# Mutating a nanobody against ApaG

The target is ApaG, a protein from Flavobacteriia annotated as a Co2+/Mg2+ efflux protein.

Target sequence: MTRKTINNIKISVKTNFRDDVSDVNHGSYLYNYRIVIQNLGINEIQLLRRYWKIEHLNHGASIVSGEGVVGEQPILQQNEVFAYMSGCQMIAPIGRMSGYYTFKDLVTGEVFPVEIPAFQLVYPAIMN

Starting nanobody: EVQLVESGGGLVQAGGSLRLSCVASGISLSTANMAWYRQPPGNERDWVATIQGGAIYYADSVKGRFTVSRDNAKNTLYLQMNSLEPEDTATYYCWDLFRMIWGQGTLVTVSS

Predicted structure:
């Protein structure tokens, strides 16, 4: 549902609430998010690292960072697309994820960040 | 291939303690987002605790009694359960949030 293009890298995010594995009565709100990354630039790039800020309304924030995504450091040629799905737990009915990926331009050797478009995670029942 | 294997369950008297282990293969737990769930007999699976990034969250019913930790050298997640009550009787599972996979479970029985 959310898209952004920075440094000729297009990032799209769609989220879904997971009612089947959530435990809202005990404060566990689980979501999947699907990320689509497209290299609109000329040079081959590689996703090296991810950095996420996860904010829980009235319950603070935490950081998740590490190498790759879902165990991969995908290499993208011009116009190539990489998509993956992952999950996030919230401890509040409203939350927000934001962050960036770190890419390497495999032609120039330059390492650079690309912002991930921020998105909200809202428990459907409170939306009435 | 990623696998999660829980162990450490058993029979314990009320007021007692147990430490559950979740040994992972195929991933490094040092940066993984993991959760503990439990399923009481005949009931739905309930969330217990989550370690996500640098933060640890607990369900209200276990706060102050349960502690999550991990040992990076053994690639193992722990759930230390103290002051156990009969209501804690359940099969306990570890869960990998990013890969959305479950372990096989380990049974904890708390007798009064």
């Amino acid at each position: 549902m959310t898209r952004k293009t920075i440094n000729n890298i297009k990032i799209s995010v769609k989220t879904n609430f997971r009612d089947d594995v959530s435990d809202v009565n005990h404060g566990s709100y689980l979501y999947n998010y699907r990320i689509v990354i497209q290299n609109l630039g000329i040079n081959e790039i590689q996703l090296l690292r991810r950095y996420w800020k996860i904010e829980h309304l009235n319950h603070g924030a935490s950081i998740v960072s590490g190498e790759g995504v879902v165990g991969e450091q995908p290499i993208l040629q011009q116009n190539e697309v990489f998509a993956y799905m992952s999950g996030c737990q919230m401890i509040a009915p409203i939350g927000r994820m934001s962050g960036y990926y770190t890419f390497k331009d495999l032609v120039t050797g330059e390492v650079f960040p690309v912002e991930i478009p921020a998105f909200q995670l809202v428990y459907p029942a409170i939306m009435n | 291939e990623v696998q999660l294997v829980e162990s450490g369950g058993g029979l314990v008297q009320a007021g007692g303690s147990l430490r559950l282990s979740c040994v992972a293969s195929g991933i490094s737990l040092s940066t993984a987002n993991m959760a503990w769930y439990r399923q009481p007999p005949g009931n739905e699976r309930d969330w217990v605790a989550t370690i996500q990034g640098g933060a640890i969250y607990y369900a209200d019913s276990v706060k102050g009694r349960f502690t999550v930790s991990r040992d990076n050298a053994k690639n193992t997640l722990y759930l230390q359960m103290n002051s156990l009550e009969p209501e804690d009787t359940a099969t306990y599972y570890c869960w990998d949030l990013f890969r959305m996979i479950w372990g096989q479970g380990t049974l904890v029985t708390v007798s009064s």

The site is a stretch of the target's strands, including L30, N32, I54, H56, S62 to V64 and M85 to Q89, bordered by loop residues such as V21, D23, V70, G71 and I91. Numbering runs sequentially along each chain, with no antibody scheme applied.

Every structure and outcome here is a computed prediction, and nothing has been measured in the lab. Each trial mutates the best nanobody so far, called the parent, and is compared with it. The first parent is the starting design, which has no reliable pose on ApaG.

## Trial 1: Q52K and Y57L

In the binder's CDR2, a neutral amide becomes a positive lysine and an aromatic ring becomes leucine. With the parent's pose unsettled, neither Q52 nor Y57 has a known partner.

The pair comes out behind in the prediction. Its pose is also uncertain, so there are no contacts to explain why.

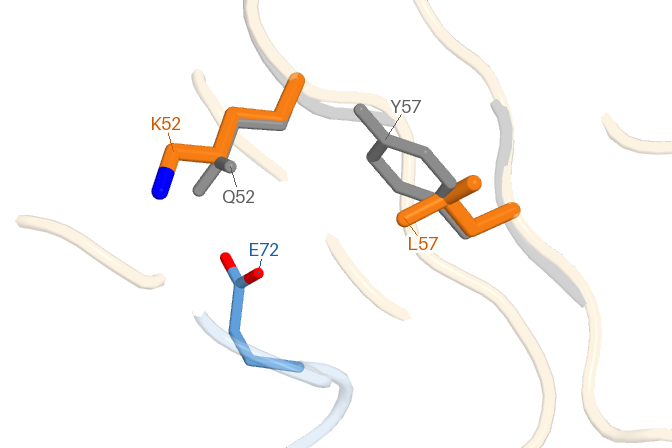
Q52K and Y57L near target E72, with the old binder laid onto the new pose, old side chains in gray, new ones in orange and target residues in blue. These views use one predicted model apiece and draw its polar contacts as dashes; the discussion ignores those that don't recur across predictions.

## Trial 2: F98Y and R99G

These CDR3 mutations add a hydroxyl to F98 and remove the side chain of R99. Neither original residue has a dependable contact.

The prediction is essentially unchanged. The nanobody still finds no settled position, and the starting design remains the parent.

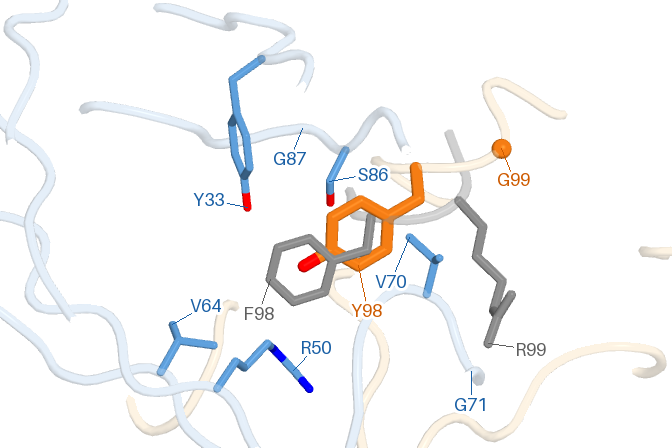
F98Y and R99G with target R50, V70, S86 and G87.

## Trial 3: F98N

This time F98, still without a defined partner, changes alone to a smaller, polar asparagine.

The variant outperforms its parent by a wide margin in silico and is carried forward. A clear pose emerges, with N98 hydrogen bonding to target S86. That bond may help, or removing the bulky ring may simply let CDR3 settle against the strand.

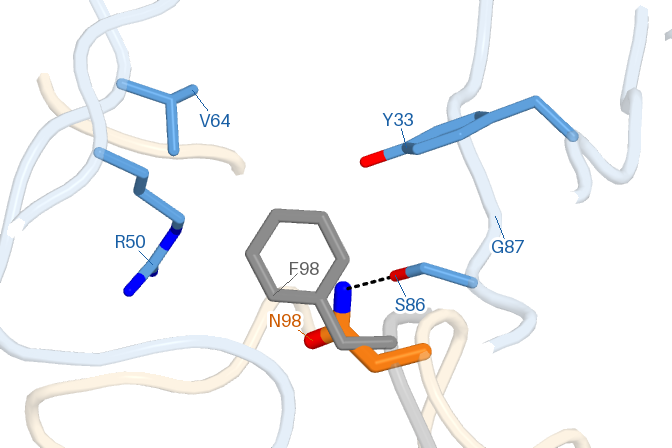
F98N with target Y33, R50, S86 and G87.

## Trial 4: S28T and R99H

The binder's S28, in CDR1, has no consistent contact, while R99 hydrogen bonds to the backbone of target V70. They become threonine and histidine.

This combination underperforms in silico. T28 finds no regular partner, and H99 only grazes V70. The missing hydrogen bond is a possible cause, but the two mutations cannot be separated here.

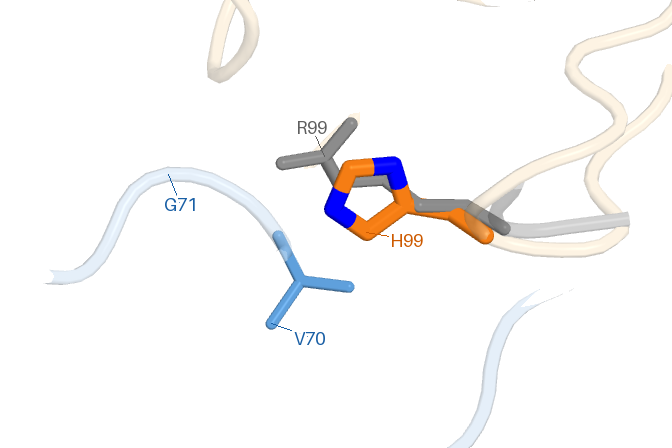
R99H with target V70 and G71.

## Trial 5: T50E and Y57R

Two CDR2 residues take on charges. In the parent, T50 hydrogen bonds to target Q89 and rests against it, while Y57 hydrogen bonds to target H56 and lies against I91.

The variant comes out far behind in the prediction, with no dependable pose. Long, charged side chains are probably poor substitutes for a compact hydroxyl and an aromatic ring, though either mutation could be responsible.

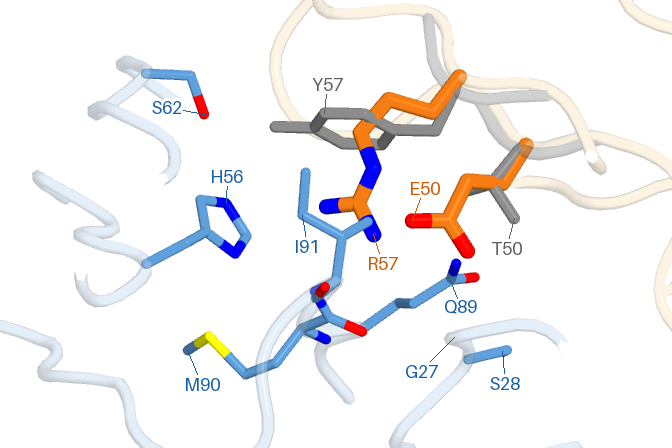
T50E and Y57R laid onto the parent's pose, with target H56, Q89 and I91.

## Trial 6: L97H and N98D

The binder's L97 sits against target L30 and Q89, and N98 bonds to S86. The mutations make the first more polar and the second negative.

In silico, the pair underperforms badly, and the pose becomes uncertain. Burying either group against the strand could be costly, since it would have to give up its water.

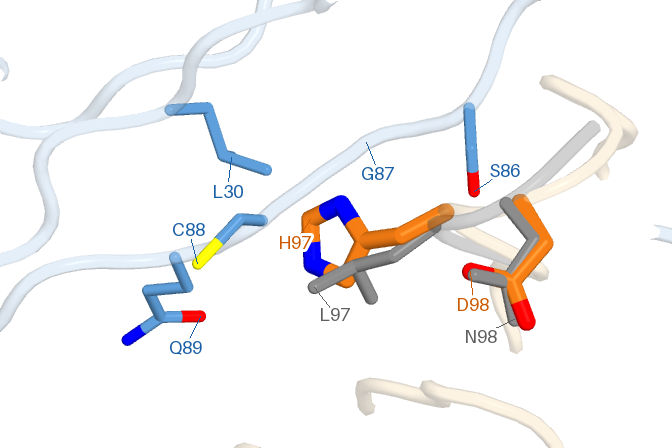
L97H and N98D laid onto the parent's pose, with target L30, S86 and Q89.

## Trial 7: G54R

The binder's G54, in CDR2, just brushes target I63. Arginine puts a long, charged side chain where there was none.

The two designs come out level in the prediction, and the parent stays. R54 also only brushes I63, while L97 picks up contact with target C88. The arginine probably points into solvent, where it matters little.

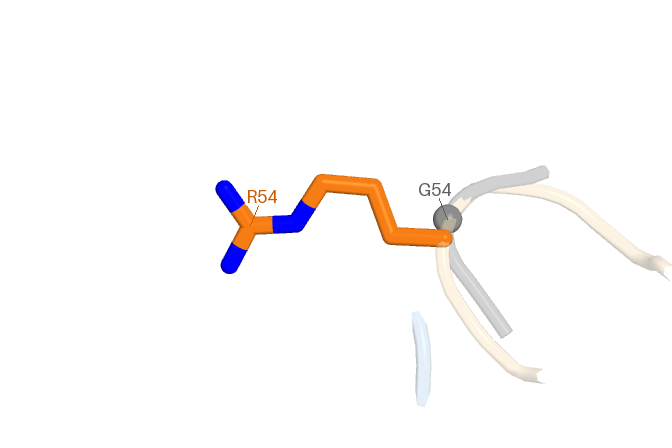
G54R, with no target residue close enough to be drawn.

## Trial 8: N98R

Arginine now replaces N98, the binder's hydrogen bond partner for target S86.

This single mutation falls far behind in the prediction and leaves no reliable pose. Like phenylalanine and tyrosine, arginine may be too large for the spot, and the target's nearby R50 could repel its charge.

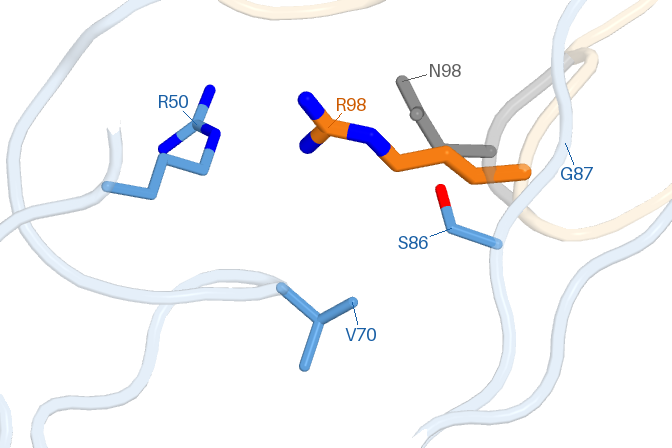
N98R with target R50, V70, S86 and G87.

## Trial 9: N98A

Alanine trims N98 to a methyl group, removing the amide that bonds to target S86.

The variant performs about as well as its parent in silico and is not adopted. A98 nestles against S86, and L97 gains contact with target C88. The side-chain hydrogen bond thus appears dispensable, suggesting that F98N helped mainly by removing bulk.

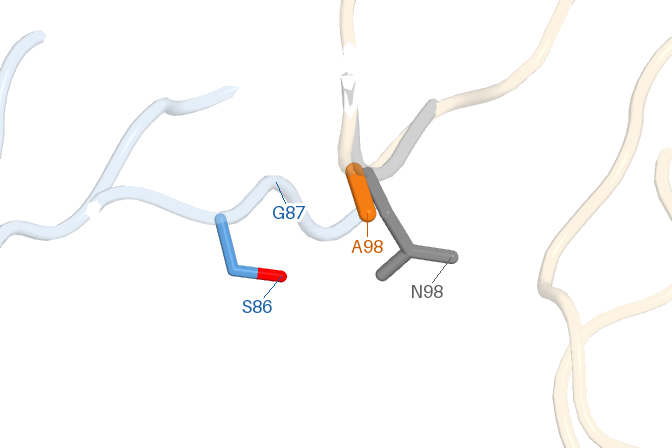
N98A with target S86 and G87.

## Trial 10: L29S and R99H

The binder's L29, in CDR1, has no lasting target contact and becomes serine. R99, bonded to the backbone of target V70, again becomes histidine.

Together they come out ahead in the prediction, giving a new parent. S29 makes no regular contact and H99 only skims V70, but the interface shifts around them. The binder's S28 now meets target G71, M100 meets S86, and N98 bonds to S86 through its backbone instead of its side chain. A hydrogen bond from the binder's T31 backbone to target R50 disappears.

R99H also appeared in trial 4, which fell behind, so L29S may be helping by letting CDR1 reposition. Neither mutation is tested alone, however.

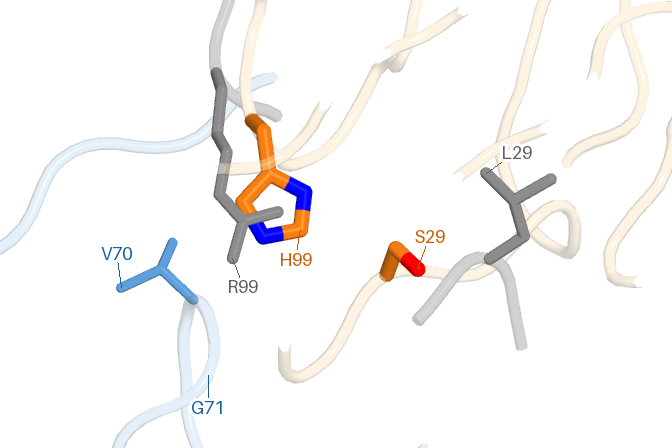
R99H and L29S with target V70 and G71.

## Trial 11: S28T

The binder's S28 now rests on target G71. Threonine keeps its hydroxyl and adds a methyl group.

There is no real difference in silico. T28 touches the same glycine, and the extra methyl seems to add nothing.

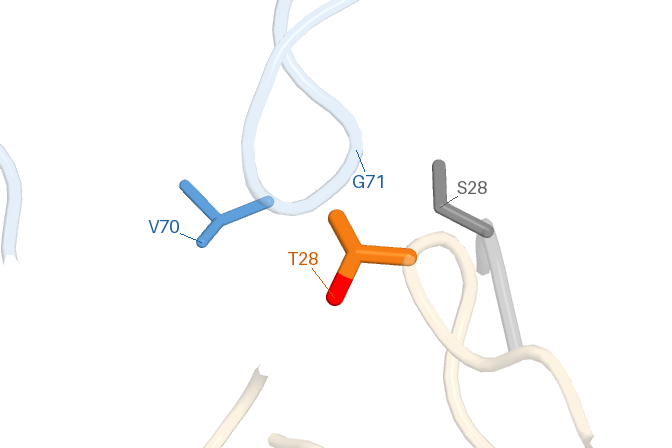
S28T with target V70 and G71.

## Trial 12: S28Q

The same binder serine, against target G71, becomes a longer glutamine.

The prediction is again a draw, so serine stays. Q28 keeps the G71 contact, and H99 sits more closely on target V70. This position seems to have room for neutral polar side chains of different lengths.

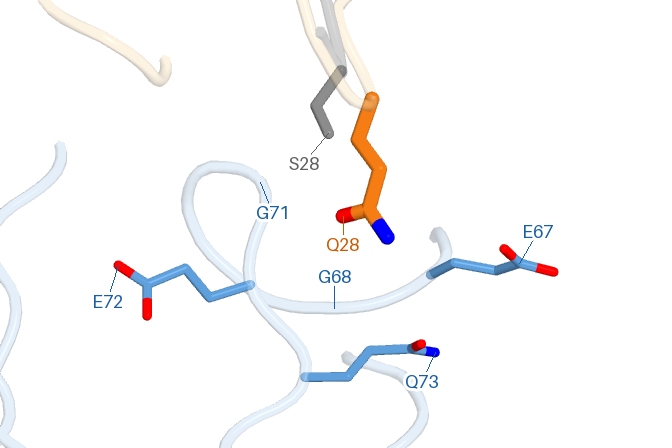
S28Q with target E67, G68, G71, E72 and Q73.

## Trial 13: L97V and N98S

Both CDR3 residues shrink. In the parent, L97 touches target L30 and forms a backbone-to-backbone hydrogen bond with G87, while N98's backbone bonds to S86.

The variant underperforms heavily in silico. Both backbone bonds survive, and V97 lies against G87 and C88 instead of L30, but M100 loses contact with S86 and G87. The loop may be seated less well, although these contacts do not fully explain so large a drop.

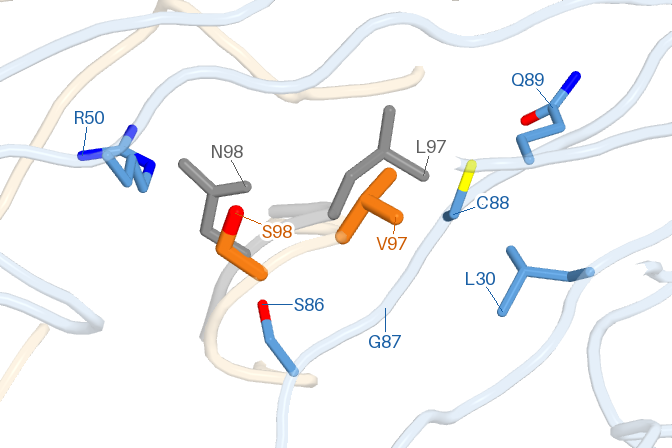
L97V and N98S with target L30, S86, G87 and C88.

## Trial 14: H99S

The binder's H99 makes only glancing contact with target V70. Serine replaces its ring with a small hydroxyl.

The prediction puts this variant far behind. S99 has no consistent partner, but losing such a light contact hardly accounts for the result. A larger side chain, whether histidine or arginine, may help shape CDR3 or cover the edge of the interface.

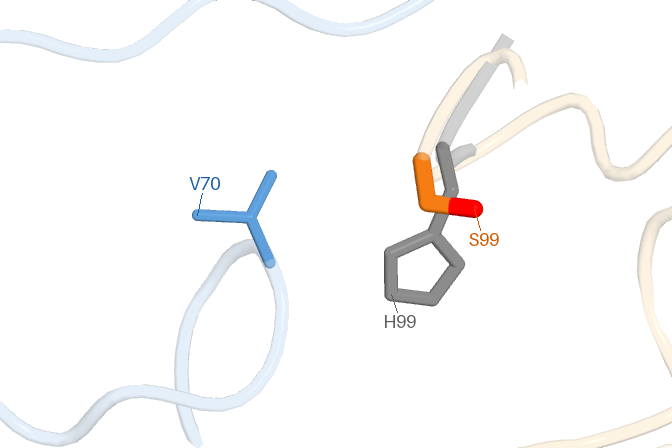
H99S with target V70.

## Trial 15: M100S

The binder's M100 spreads across target N32, M85, S86 and G87. Serine is much shorter and polar.

The mutation underperforms in silico. S100 hydrogen bonds to target R18 and N98 regains its side-chain bond to S86, but the methionine's packing is gone and L97 leaves target L30. The new hydrogen bonds apparently cannot make up for the lost nonpolar contact.

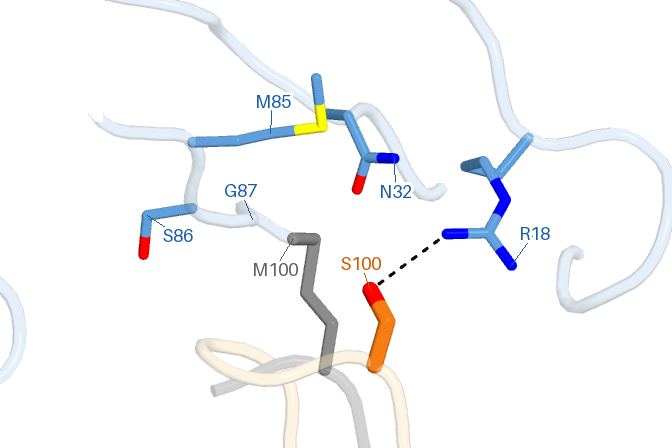
M100S with target R18, N32, M85, S86 and G87.

## Trial 16: S28E and Y57D

Negative charges replace the binder's S28, which touches target G71, and Y57, which bonds to H56 and leans on I91.

This pair comes out a long way behind in the prediction and has no settled pose. Position 28 has tolerated other substitutions, so suspicion falls on the loss of tyrosine, whose reach and ring aspartate lacks. Still, a glutamate near the target's acidic E67 and E72 could also hurt.

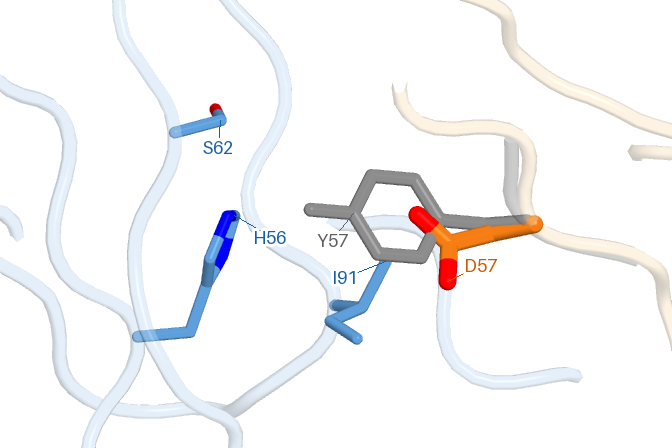
Y57D laid onto the parent's pose, with target H56, S62 and I91.

## Trial 17: Q52P and G53A

In CDR2, Q52 lies against target I54 and hydrogen bonds to the backbone of Q89. G53 passes lightly over target S62, I63 and V64. Proline and alanine both restrict the loop's backbone.

The variant underperforms severely in silico, and its pose is no longer clear. Proline cannot donate glutamine's hydrogen bond, and alanine may crowd the strand or disfavor the turn. Either could be enough.

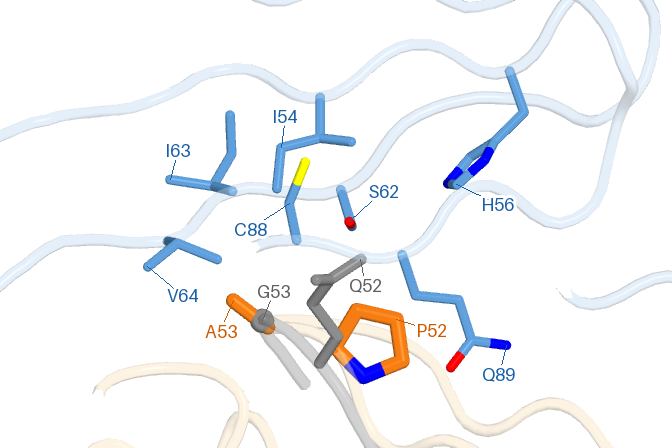
Q52P and G53A laid onto the parent's pose, with target I54, S62, V64 and Q89.

## Trial 18: G53W and A55S

G53, lightly touching target S62 to V64, becomes tryptophan. The binder's A55, which grazes S62, becomes serine.

The result is far behind the parent in the prediction. W53 presses on target I54, V64 and C88, while S55 has no regular contact. Q52 moves from I54 to C88 and Q89, and N98 regains its side-chain bond to S86. The binder's S28 loses target G71, and W95 loses L30. The large ring probably makes its own contacts at the cost of displacing the rest of the nanobody.

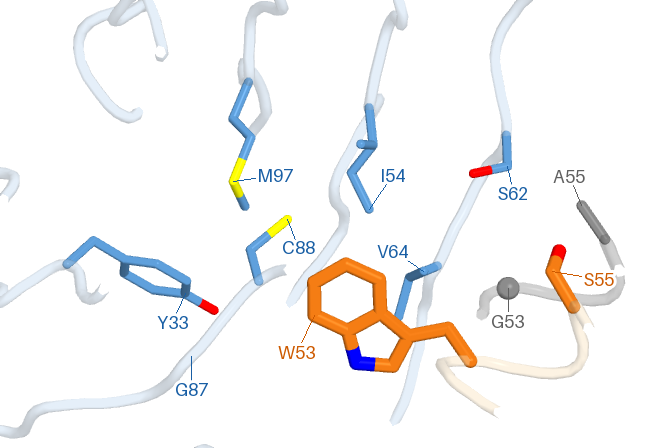
G53W and A55S with target I54, S62, V64 and C88.

## Trial 19: L97T and M100L

L97, which touches target L30 and bonds backbone to backbone with G87, becomes threonine. M100, lying across target N32 and M85 to G87, becomes leucine.

The pair outperforms the parent in silico and is kept. T97 retains the backbone bond and sits against G87 and C88. L100 still covers N32, M85 and S86, and H99 settles onto V70.

Threonine's branched side chain suits strand geometry, and leucine offers nonpolar packing with less flexibility than methionine. Yet valine made the same contacts at 97 in trial 13, which fell far behind, so those contacts alone cannot explain the gain. Neither mutation can take sole credit.

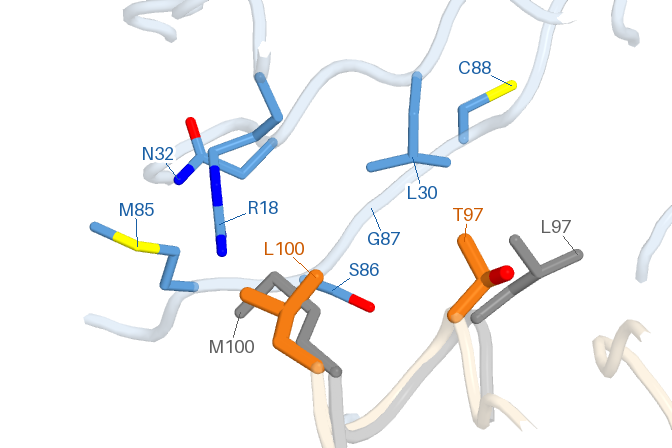
L97T and M100L with target L30, N32, M85, S86, G87 and C88.

## The best design

The design from trial 19 is the best overall, carrying L29S, L97T, F98N, R99H and M100L. It comes out far ahead of the start in the prediction, with a confidently modelled interface.

Final nanobody: EVQLVESGGGLVQAGGSLRLSCVASGISSSTANMAWYRQPPGNERDWVATIQGGAIYYADSVKGRFTVSRDNAKNTLYLQMNSLEPEDTATYYCWDTNHLIWGQGTLVTVSS

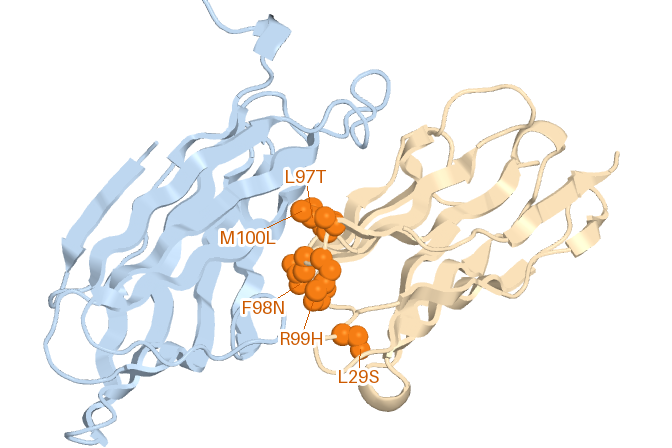
The final complex, with the target in pale blue, the binder in pale orange and the side chains that differ from the start as orange spheres.

## What ApaG wants from a binder

The predictions favor a CDR3 that lies along the target's M85 to C88 strand, with backbone hydrogen bonds from binder positions 97 and 98. They favor a small, neutral residue at 98, such as asparagine or alanine, although serine fared poorly alongside V97. Histidine does much better than serine at 99, and 100 prefers a sizeable nonpolar side chain. Threonine at 97 works in combination with L100.

In CDR2, the favored designs keep T50 and Q52 bonded to target Q89, a glycine at 53, and Y57 spanning target H56 and I91. These were changed only in pairs, so their individual importance is less certain. Binder positions 28 and 54 appear more forgiving.

The framework also contributes in the model, though it was never varied. The binder's Y37, W95 and W102 gather around target V21, and W47 lies along the loop containing D23 and H26. The binder's D46 sits near target D23, a possible repulsion left untested.

The predictions argue against bulk at 53 or 98, charged replacements at 50, 57 or 98, and trading the packing at 100 for a hydrogen bond. Overall, they favor compact, neutral side chains that let the binder's backbone approach the target's strand, with larger groups packing around them.